The binding site on the UPF0113 domain-containing protein from Ignicoccus mixes nonpolar and aromatic side chains with charged ones and exposed backbone. A binder, here a nanobody (VHH), has to cover the oily surface without shutting polar groups away from water and leaving them unpartnered. All structures and outcomes here came from a prediction model and may not reflect real binding.

Target sequence: MSRVRPEAPSFRELARCLGAEPKVKLLRKGSSLCAGYSGCSFYVERKNAVTPGGVKLLARWAKRGVVKAPDERRAMLFLYGKDLFEFELVEPPCERGYVLVYWDDVLLGLGMIKKGIVLNLLDFGEFLRRGY

Starting nanobody: QVQLVESGGGLVQAGGSLRLSCAASGSTVSDYWMGWYRQAPGKQREVVATSLSKNFFYYADSVKGRFTISRDNDKNTVDLQMNNLKPEDTADYYCRAMGIEDNGGIADYWGQGTQVTVSS

Here is the predicted structure of the unmutated complex.
Amino acid sequence: MSRVRPEAPSFRELARCLGAEPKVKLLRKGSSLCAGYSGCSFYVERKNAVTPGGVKLLARWAKRGVVKAPDERRAMLFLYGKDLFEFELVEPPCERGYVLVYWDDVLLGLGMIKKGIVLNLLDFGEFLRRGY
Amino acid sequence: QVQLVESGGGLVQAGGSLRLSCAASGSTVSDYWMGWYRQAPGKQREVVATSLSKNFFYYADSVKGRFTISRDNDKNTVDLQMNNLKPEDTADYYCRAMGIEDNGGIADYWGQGTQVTVSS
């Protein structure tokens, strides 16, 4: 049964939950948030929601909220937009339940633990398919 | 800092094969998610295949079983083997590298593209 994907958090909300403090300059542009050293190089938030780039940036600094898919098959299903019904908990999330989802050392995207399931909030498969 | 140069495009008849190559300089391909994207006239650019690591790959449904992406760390290249080509595969093909720089920024690099034309 397909389910409606829950909304992804803002970049700042996700950073707080993950305990991540990346050392980049941020520039607010309306409902978007851009990162870079000499200007707007890439967007970490659009429409008040974290982007794949934002998730990947925060992942480098994250201290909480990490799970792993149990095998390549489940990892691929997550990249195709499916929830993760089995997972290894590596770092417990904050109370909001946000988790970075990995297989091996590859970041697949962002989920939210709810009732023992990792709900797919944003997978890098969708980002890669769109080409932006 | 990272430069990507595609090669291997050309004209081929339907059912034929082509191998595209993406040469990277300025950093190693192992530092990045590497991908091939394509854009046909009047259409949006779309992903064809992505190498998430040297042993983990993603393919668009339209190319599964026909296209194979591969990395060669010694040559610092990412190749796309395209078999059983169809006219709908006609497009400009672009190499992409995405990664986290040592300074914490997210890098997103594109090549200039190589044209593939599949005649019926």

Numbering runs sequentially along each chain and follows no antibody scheme. Replacements are always in the nanobody, and each trial was built on the best design so far, called the current lead.

## Trial 1: T50Y/I106F

With T50Y/I106F, predicted binding went down. The binder's T50, in CDR2, had rested against target L128, and its I106, in CDR3, against target G53 and K56. The variant had no reliable pose. Two added rings may have crowded the interface, though either alone could have been responsible.

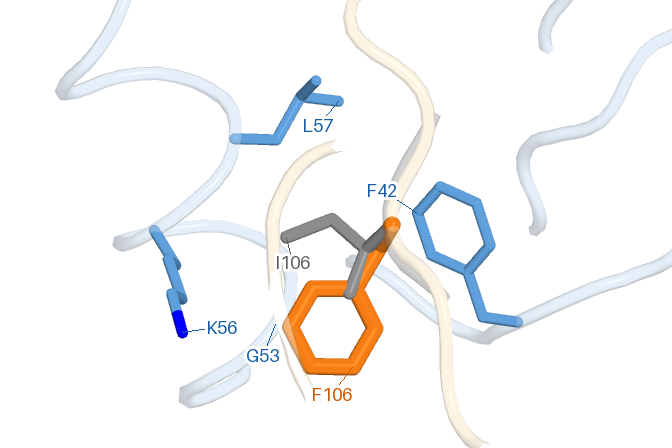
I106F near target F42, G53, K56 and L57, with the variant laid onto the earlier pose (old side chain gray, new one orange, target residues blue). Dashes in these pictures mark polar contacts in a single prediction; the discussion ignores those that don't recur across predictions.

## Trial 2: W33A

Judged against the current lead, the W33A variant's modelled hold on the target was far looser. The CDR1 tryptophan had spanned target V106, F124 and L128, and without it the model could not place the binder with confidence. This single replacement suggested that the broad indole ring anchored the nonpolar patch, which a methyl group could hardly cover.

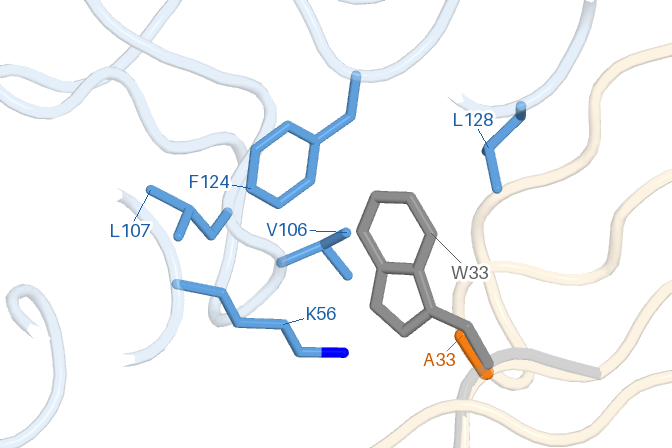
W33A laid onto the earlier pose, near target V106, F124 and L128.

## Trial 3: D108F

In simulations of the complex, the D108F variant bound far more favorably than the current lead, and took its place. The CDR3 aspartate had made no lasting contact, whereas phenylalanine lay against target F127. Elsewhere, binder R45 reached target G131, binder Y58 reached target L128, and binder R96 hydrogen-bonded to the backbone of target R130. Trading an unpartnered charge for a ring probably buried more nonpolar surface and helped seat the rest of the interface.

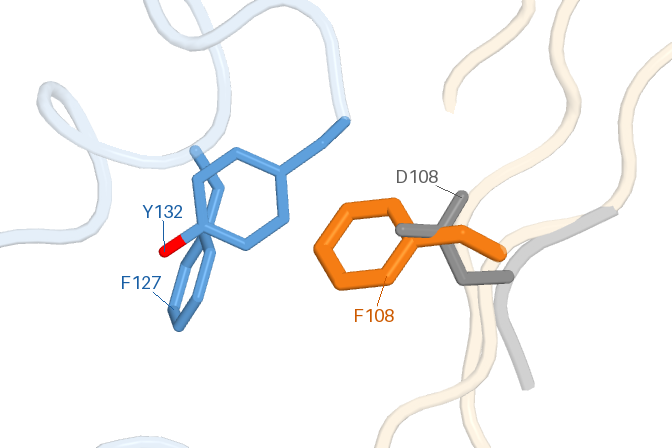
D108F beside target F127 and Y132, with the old binder laid onto the new pose.

## Trial 4: W33V/I100Q

Expected binding fell sharply with W33V/I100Q. In the current lead, binder W33 touched target V106 and L128, and binder I100, in CDR3, touched target K56. No dependable pose emerged for the variant. Valine is nonpolar but much smaller than tryptophan, so the result echoed W33A, although glutamine's share was unknown.

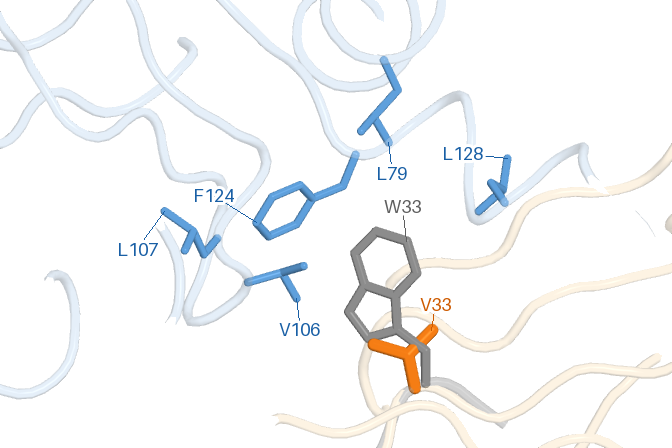
W33V laid onto the earlier pose, near target V106, F124 and L128.

## Trial 5: T50R/I106N

The T50R/I106N variant's predicted grip was much weaker than the current lead's. Binder T50 had met target L128, while binder I106 had by now settled against target P52, G53, K56 and F127. The variant's pose was too uncertain to read. Putting a charge and an amide into largely nonpolar surroundings plausibly cost hydration with little in return.

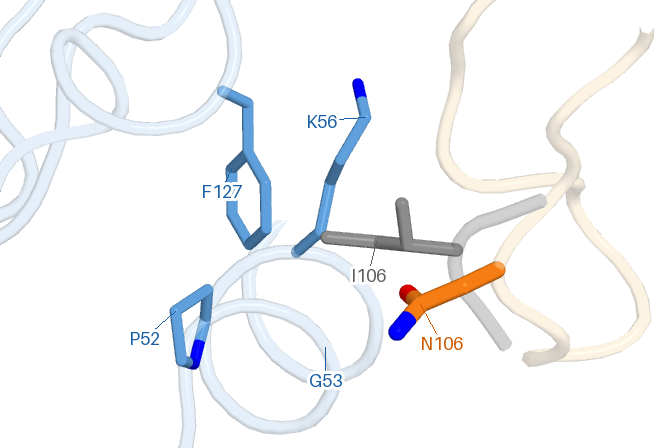
I106N laid onto the earlier pose, near target P52, G53, K56 and F127.

## Trial 6: W33F/F108D

Simulated with the target, W33F/F108D bound far less favorably than the current lead. Binder F33 kept the tryptophan's contacts with target V106 and L128, but the restored aspartate lost target F127. Binder L52 shifted from target V106 to L79, and binder Y58 left target L128. Undoing the gain of trial 3 could account for the drop, so the effect of F33 stayed unresolved.

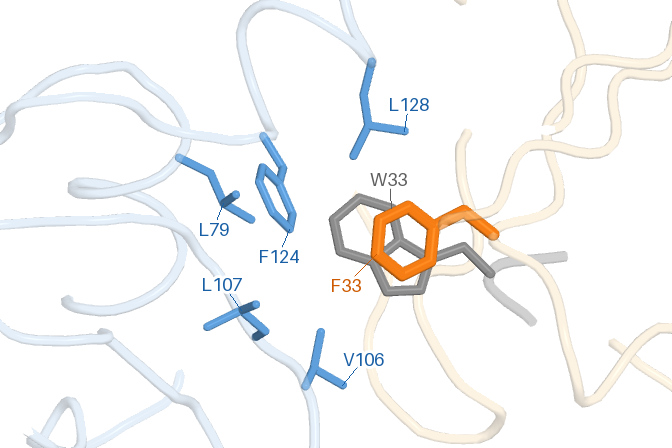
W33F among target L79, V106, L107, F124 and L128.

## Trial 7: Y58L/N103D/F108D

With Y58L/N103D/F108D, computed binding dropped steeply. In CDR2, Y58 had touched target M76, Y80 and L128 and hydrogen-bonded to Y80; leucine kept only M76. In CDR3, position 103 moved from target F42 to target Y37, D108 found no steady partner, and I106 lost target P52, K56 and F127. Giving up two aromatic rings probably hurt, but the individual costs could not be separated.

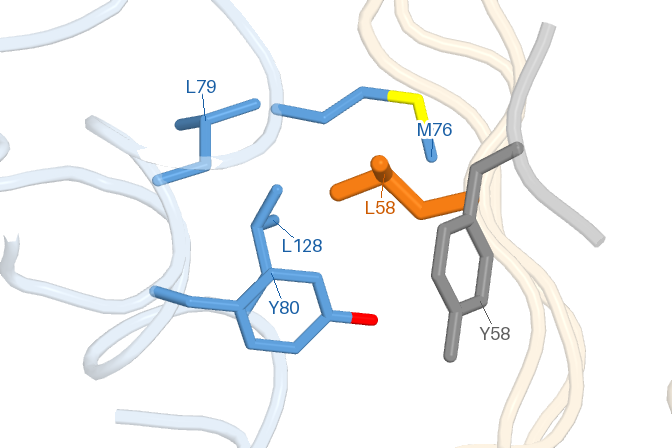
Y58L beside target M76, L79, Y80 and L128.

## Trial 8: W33L/L52W/N103Y

Against the current lead, W33L/L52W/N103Y had a far looser predicted hold. Binder W33 and the CDR2 residue L52 had shared target V106 and L128, and binder N103 had touched target F42. The model found no convincing arrangement for the variant. Exchanging the tryptophan and leucine preserved their combined bulk but presumably not their fit, and the tyrosine could not be judged in that company.

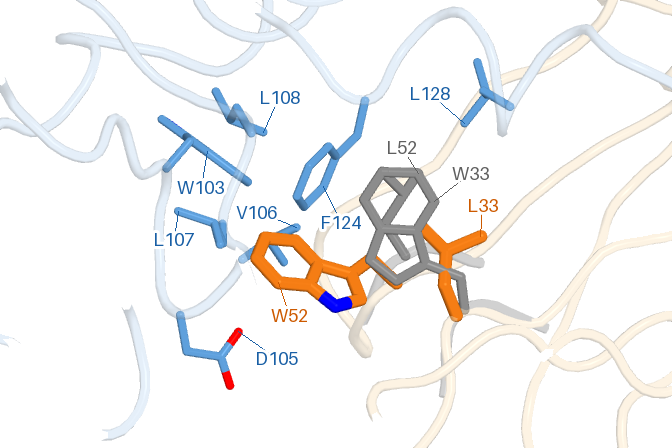
L52W and W33L laid onto the earlier pose, near target W103, V106, F124 and L128.

## Trial 9: Y58I/I100Y

The Y58I/I100Y complex was modelled as much less favorable than the current lead's. Isoleucine at 58 kept target M76 but lost Y80 and L128. Binder Y100 gained contacts, lying against target K56, L57 and R60 and hydrogen-bonding to the backbone of the first two. Meanwhile, binder M98 lost target F127, and binder R96 lost its hydrogen bond to that residue's backbone. The new contacts apparently did not repay the losses.

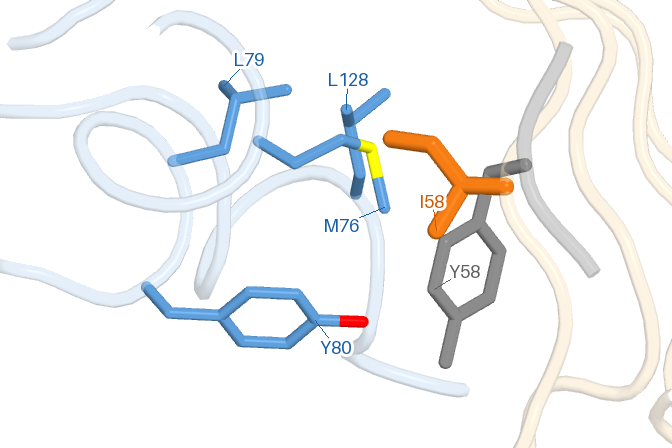
Y58I beside target M76, L79, Y80 and L128.

## Trial 10: M98A/N103S/G105D

Predicted binding declined greatly with the CDR3 replacements M98A/N103S/G105D. Binder M98 had leaned on target F127 and binder N103 on target F42, which binder G105 only grazed. The variant could not be placed reliably. Shortening the methionine may have uncovered F127, and aspartate may have restricted a bend that glycine allowed.

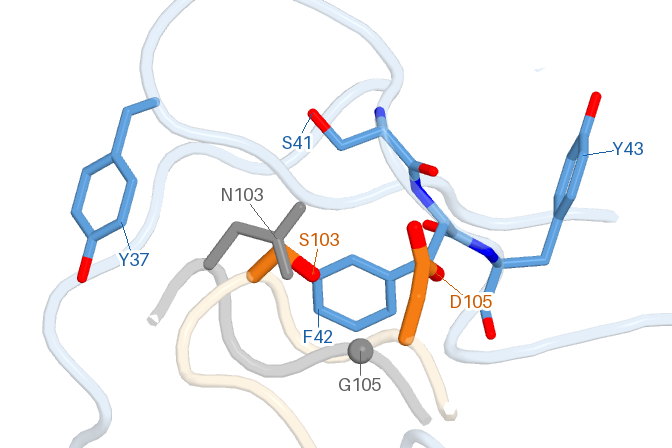
N103S and G105D laid onto the earlier pose, near target Y37, S41, F42 and Y43.

## Trial 11: D31N/D102G/N103Y

The modelled hold of D31N/D102G/N103Y was firmer than the current lead's, and this variant was carried forward. CDR1 position 31 had no stable contact before or after. Binder G102 made a backbone hydrogen bond to target R60, where aspartate had been idle, and position 103 exchanged target F42 for V24. Framework R45 gained a hydrogen bond to the backbone of target G131, while binder I106 lost target K56. Glycine may have let the loop approach more closely, but the gain belonged to the set.

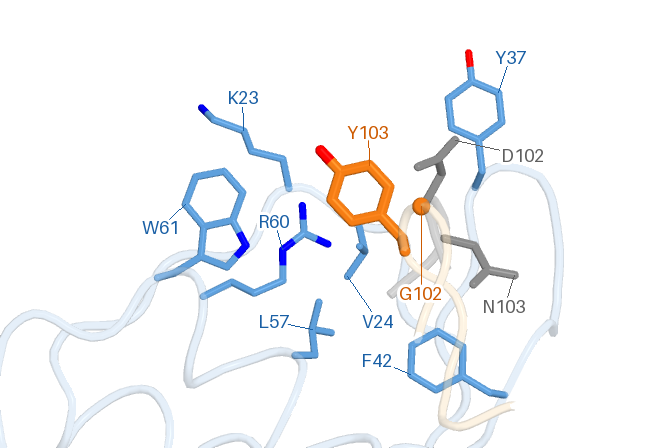
N103Y and D102G near target V24, Y37, F42 and R60.

## Trial 12: W33F/F108D

Repeated on the new lead, W33F/F108D bound far less favorably in simulation. Binder W33 had been covering target V106, F124 and L128, and binder F108 target F127 and R130. This time no trustworthy pose remained. The revised CDR3 evidently could not make up for the paired changes.

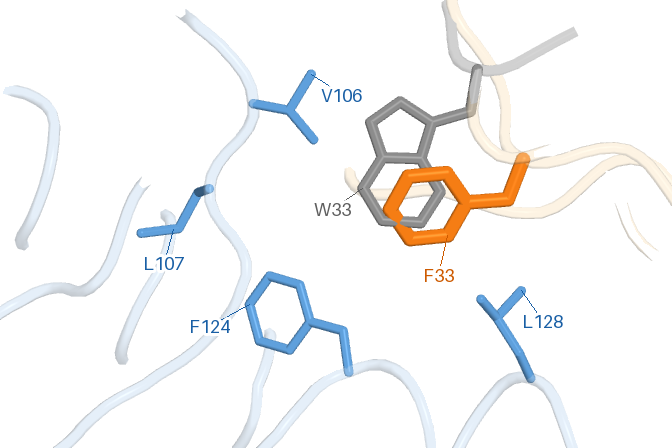
W33F beside target V106, L107, F124 and L128.

## Trial 13: G99N/E101G

With G99N/E101G in CDR3, expected binding went up, making this the current lead. Binder G99 had only brushed target K56, whereas asparagine hydrogen-bonded to it through both backbone and side chain. Binder E101 had lacked a steady partner, and glycine just reached target R60. Binder I100 moved from target K56 to F124, and binder R45 lost its hydrogen bond to target G131. Binder R96 gained one to the backbone of target Y132, despite nearing the like charge of target R130. Better pairing with the lysine was a plausible cause, though neither replacement was tested alone.

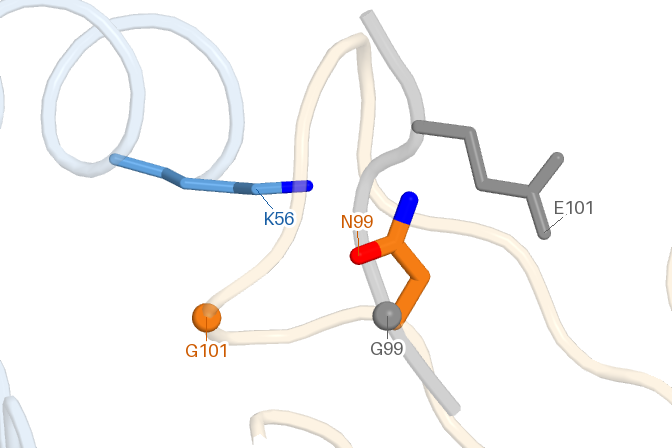
G99N and E101G with target K56.

## Trial 14: Y58L/N99S/G104T

Compared with the current lead, Y58L/N99S/G104T had a much looser computed hold. Binder L58 again kept target M76 and lost Y80. Binder S99 no longer engaged target K56, and binder T104 gave up the glycine's backbone hydrogen bond to that lysine, only skimming target F42. Binder S53 and N55 also left target D104. Losses at several separate places probably added up.

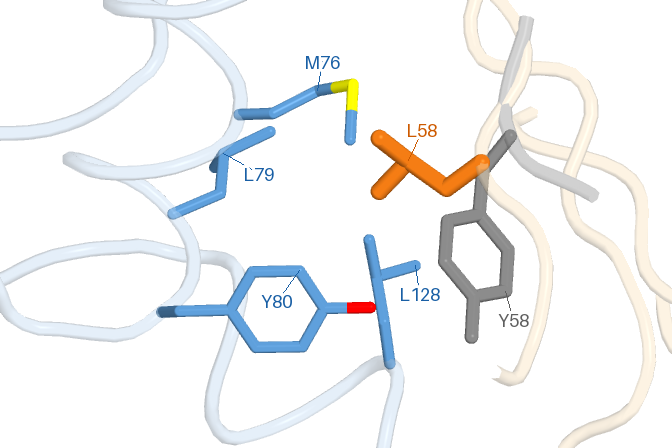
Y58L near target M76, L79, Y80 and L128.

## Trial 15: I100L

In simulations, the I100L variant bound about as favorably as the current lead, which was retained. Binder I100 had touched target F124 and F127; leucine kept only F127. The position seemed to tolerate different branching in a nonpolar side chain of the same size.

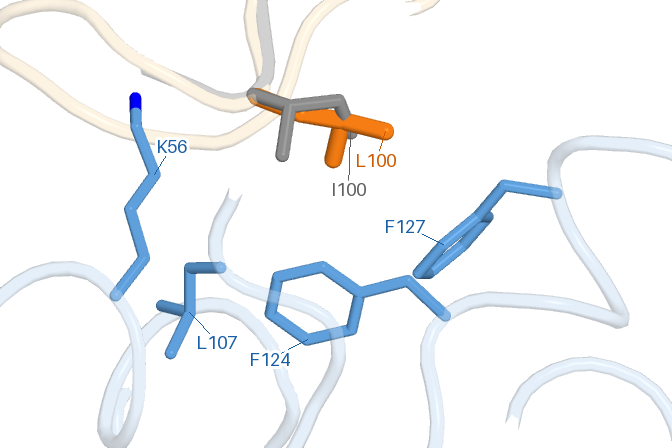
I100L near target K56, L107, F124 and F127.

## Trial 16: R96G/N99A/G104L

Modelled binding went far down with R96G/N99A/G104L. Binder R96, early in CDR3, had hydrogen-bonded to the backbone of target F127, R130 and Y132, and glycine replaced none of this. Binder A99 and L104 both lost the hydrogen bonds to target K56. The pose shifted, taking framework Y37 and R45 off target G131. Some new packing appeared, including binder W33 on target L79, but apparently could not offset the missing polar network.

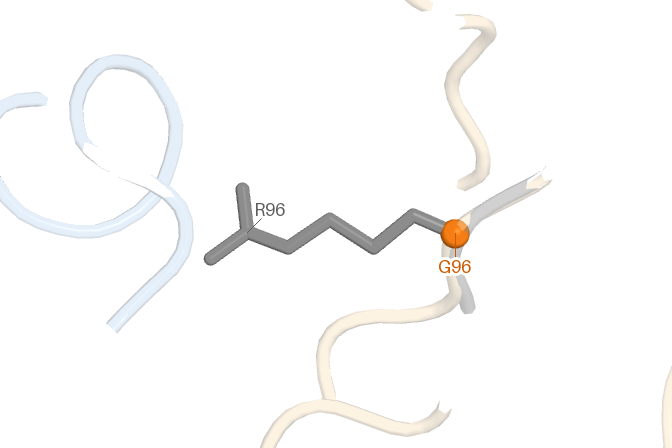
R96G with the old binder laid onto the new pose and no target residue close enough to be drawn.

## Trial 17: S53K/Y58Q/G104R

The predicted hold of S53K/Y58Q/G104R was far looser than the current lead's. In CDR2, S53 had hydrogen-bonded to target D104; lysine formed salt bridges with target D104 and D105 and touched target W103. Binder Q58 preserved the tyrosine's contacts with target M76 and Y80, hydrogen bond included. Binder R104 lost the backbone bond to target K56, and binder L52 and F56 both left target V106. Those losses may have outweighed the salt bridges, but the contacts did not settle the cause.

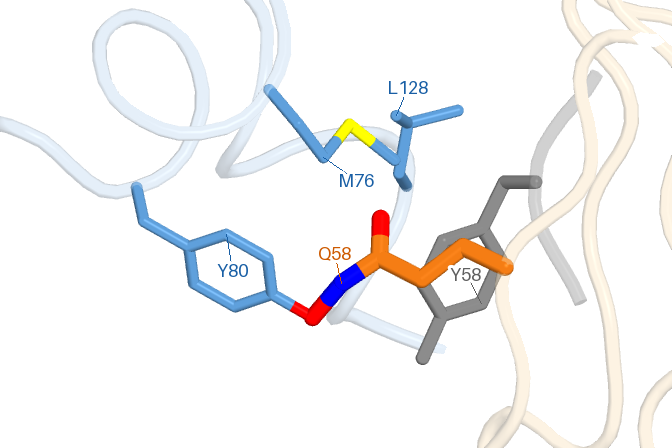
Y58Q beside target M76, Y80 and L128.

## The final design and its interface

The best design overall came from trial 13 and carried D31N/G99N/E101G/D102G/N103Y/D108F. It had a confidently modelled interface and was predicted to bind far better than the starting nanobody.

Final sequence: QVQLVESGGGLVQAGGSLRLSCAASGSTVSNYWMGWYRQAPGKQREVVATSLSKNFFYYADSVKGRFTISRDNDKNTVDLQMNNLKPEDTADYYCRAMNIGGYGGIAFYWGQGTQVTVSS

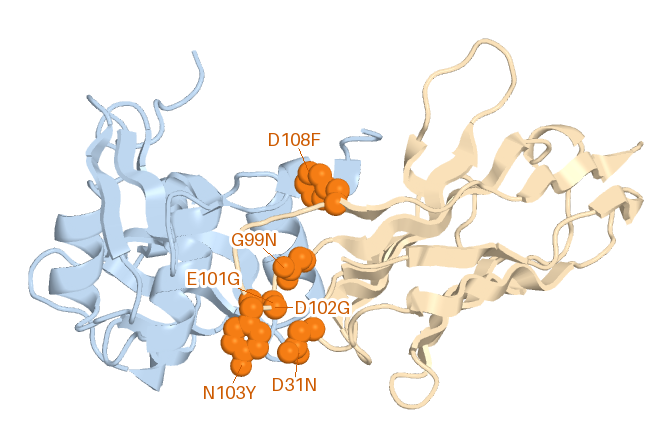
The whole final complex, with the target pale blue, the binder pale orange and side chains that differ from the start as orange spheres.

The predictions favored large rings on the target's nonpolar patches. The clearest evidence, from single replacements, was for binder W33 over target V106, F124 and L128, and binder F108 against target F127. Binder T50, L52, M98, I100 and I106 filled in around them, with leucine also tolerated at 100. Binder F56, never varied, covered target M76, L79, W103, V106 and L108. Binder Y58 paired with target Y80, and every variant lacking it fared far worse, though always with other replacements present.

At the polar edges, the predictions favored well-placed hydrogen bonds: binder R96 and Y37 to the target backbone between F127 and Y132, binder S53 to target D104, and binder Y103 to target R60. Target K56 was held by binder N99 and the backbones of G102, G104 and G105, suggesting a need for a pliable, glycine-rich loop.

The changes to avoid, on these predictions, were a small residue at 33 and aspartate at 108. Evidence from combined replacements also argued against bulky or strongly polar substitutes at 50 and 106, a side chain at 104, and any new contact gained at the expense of those around target V106 and F127.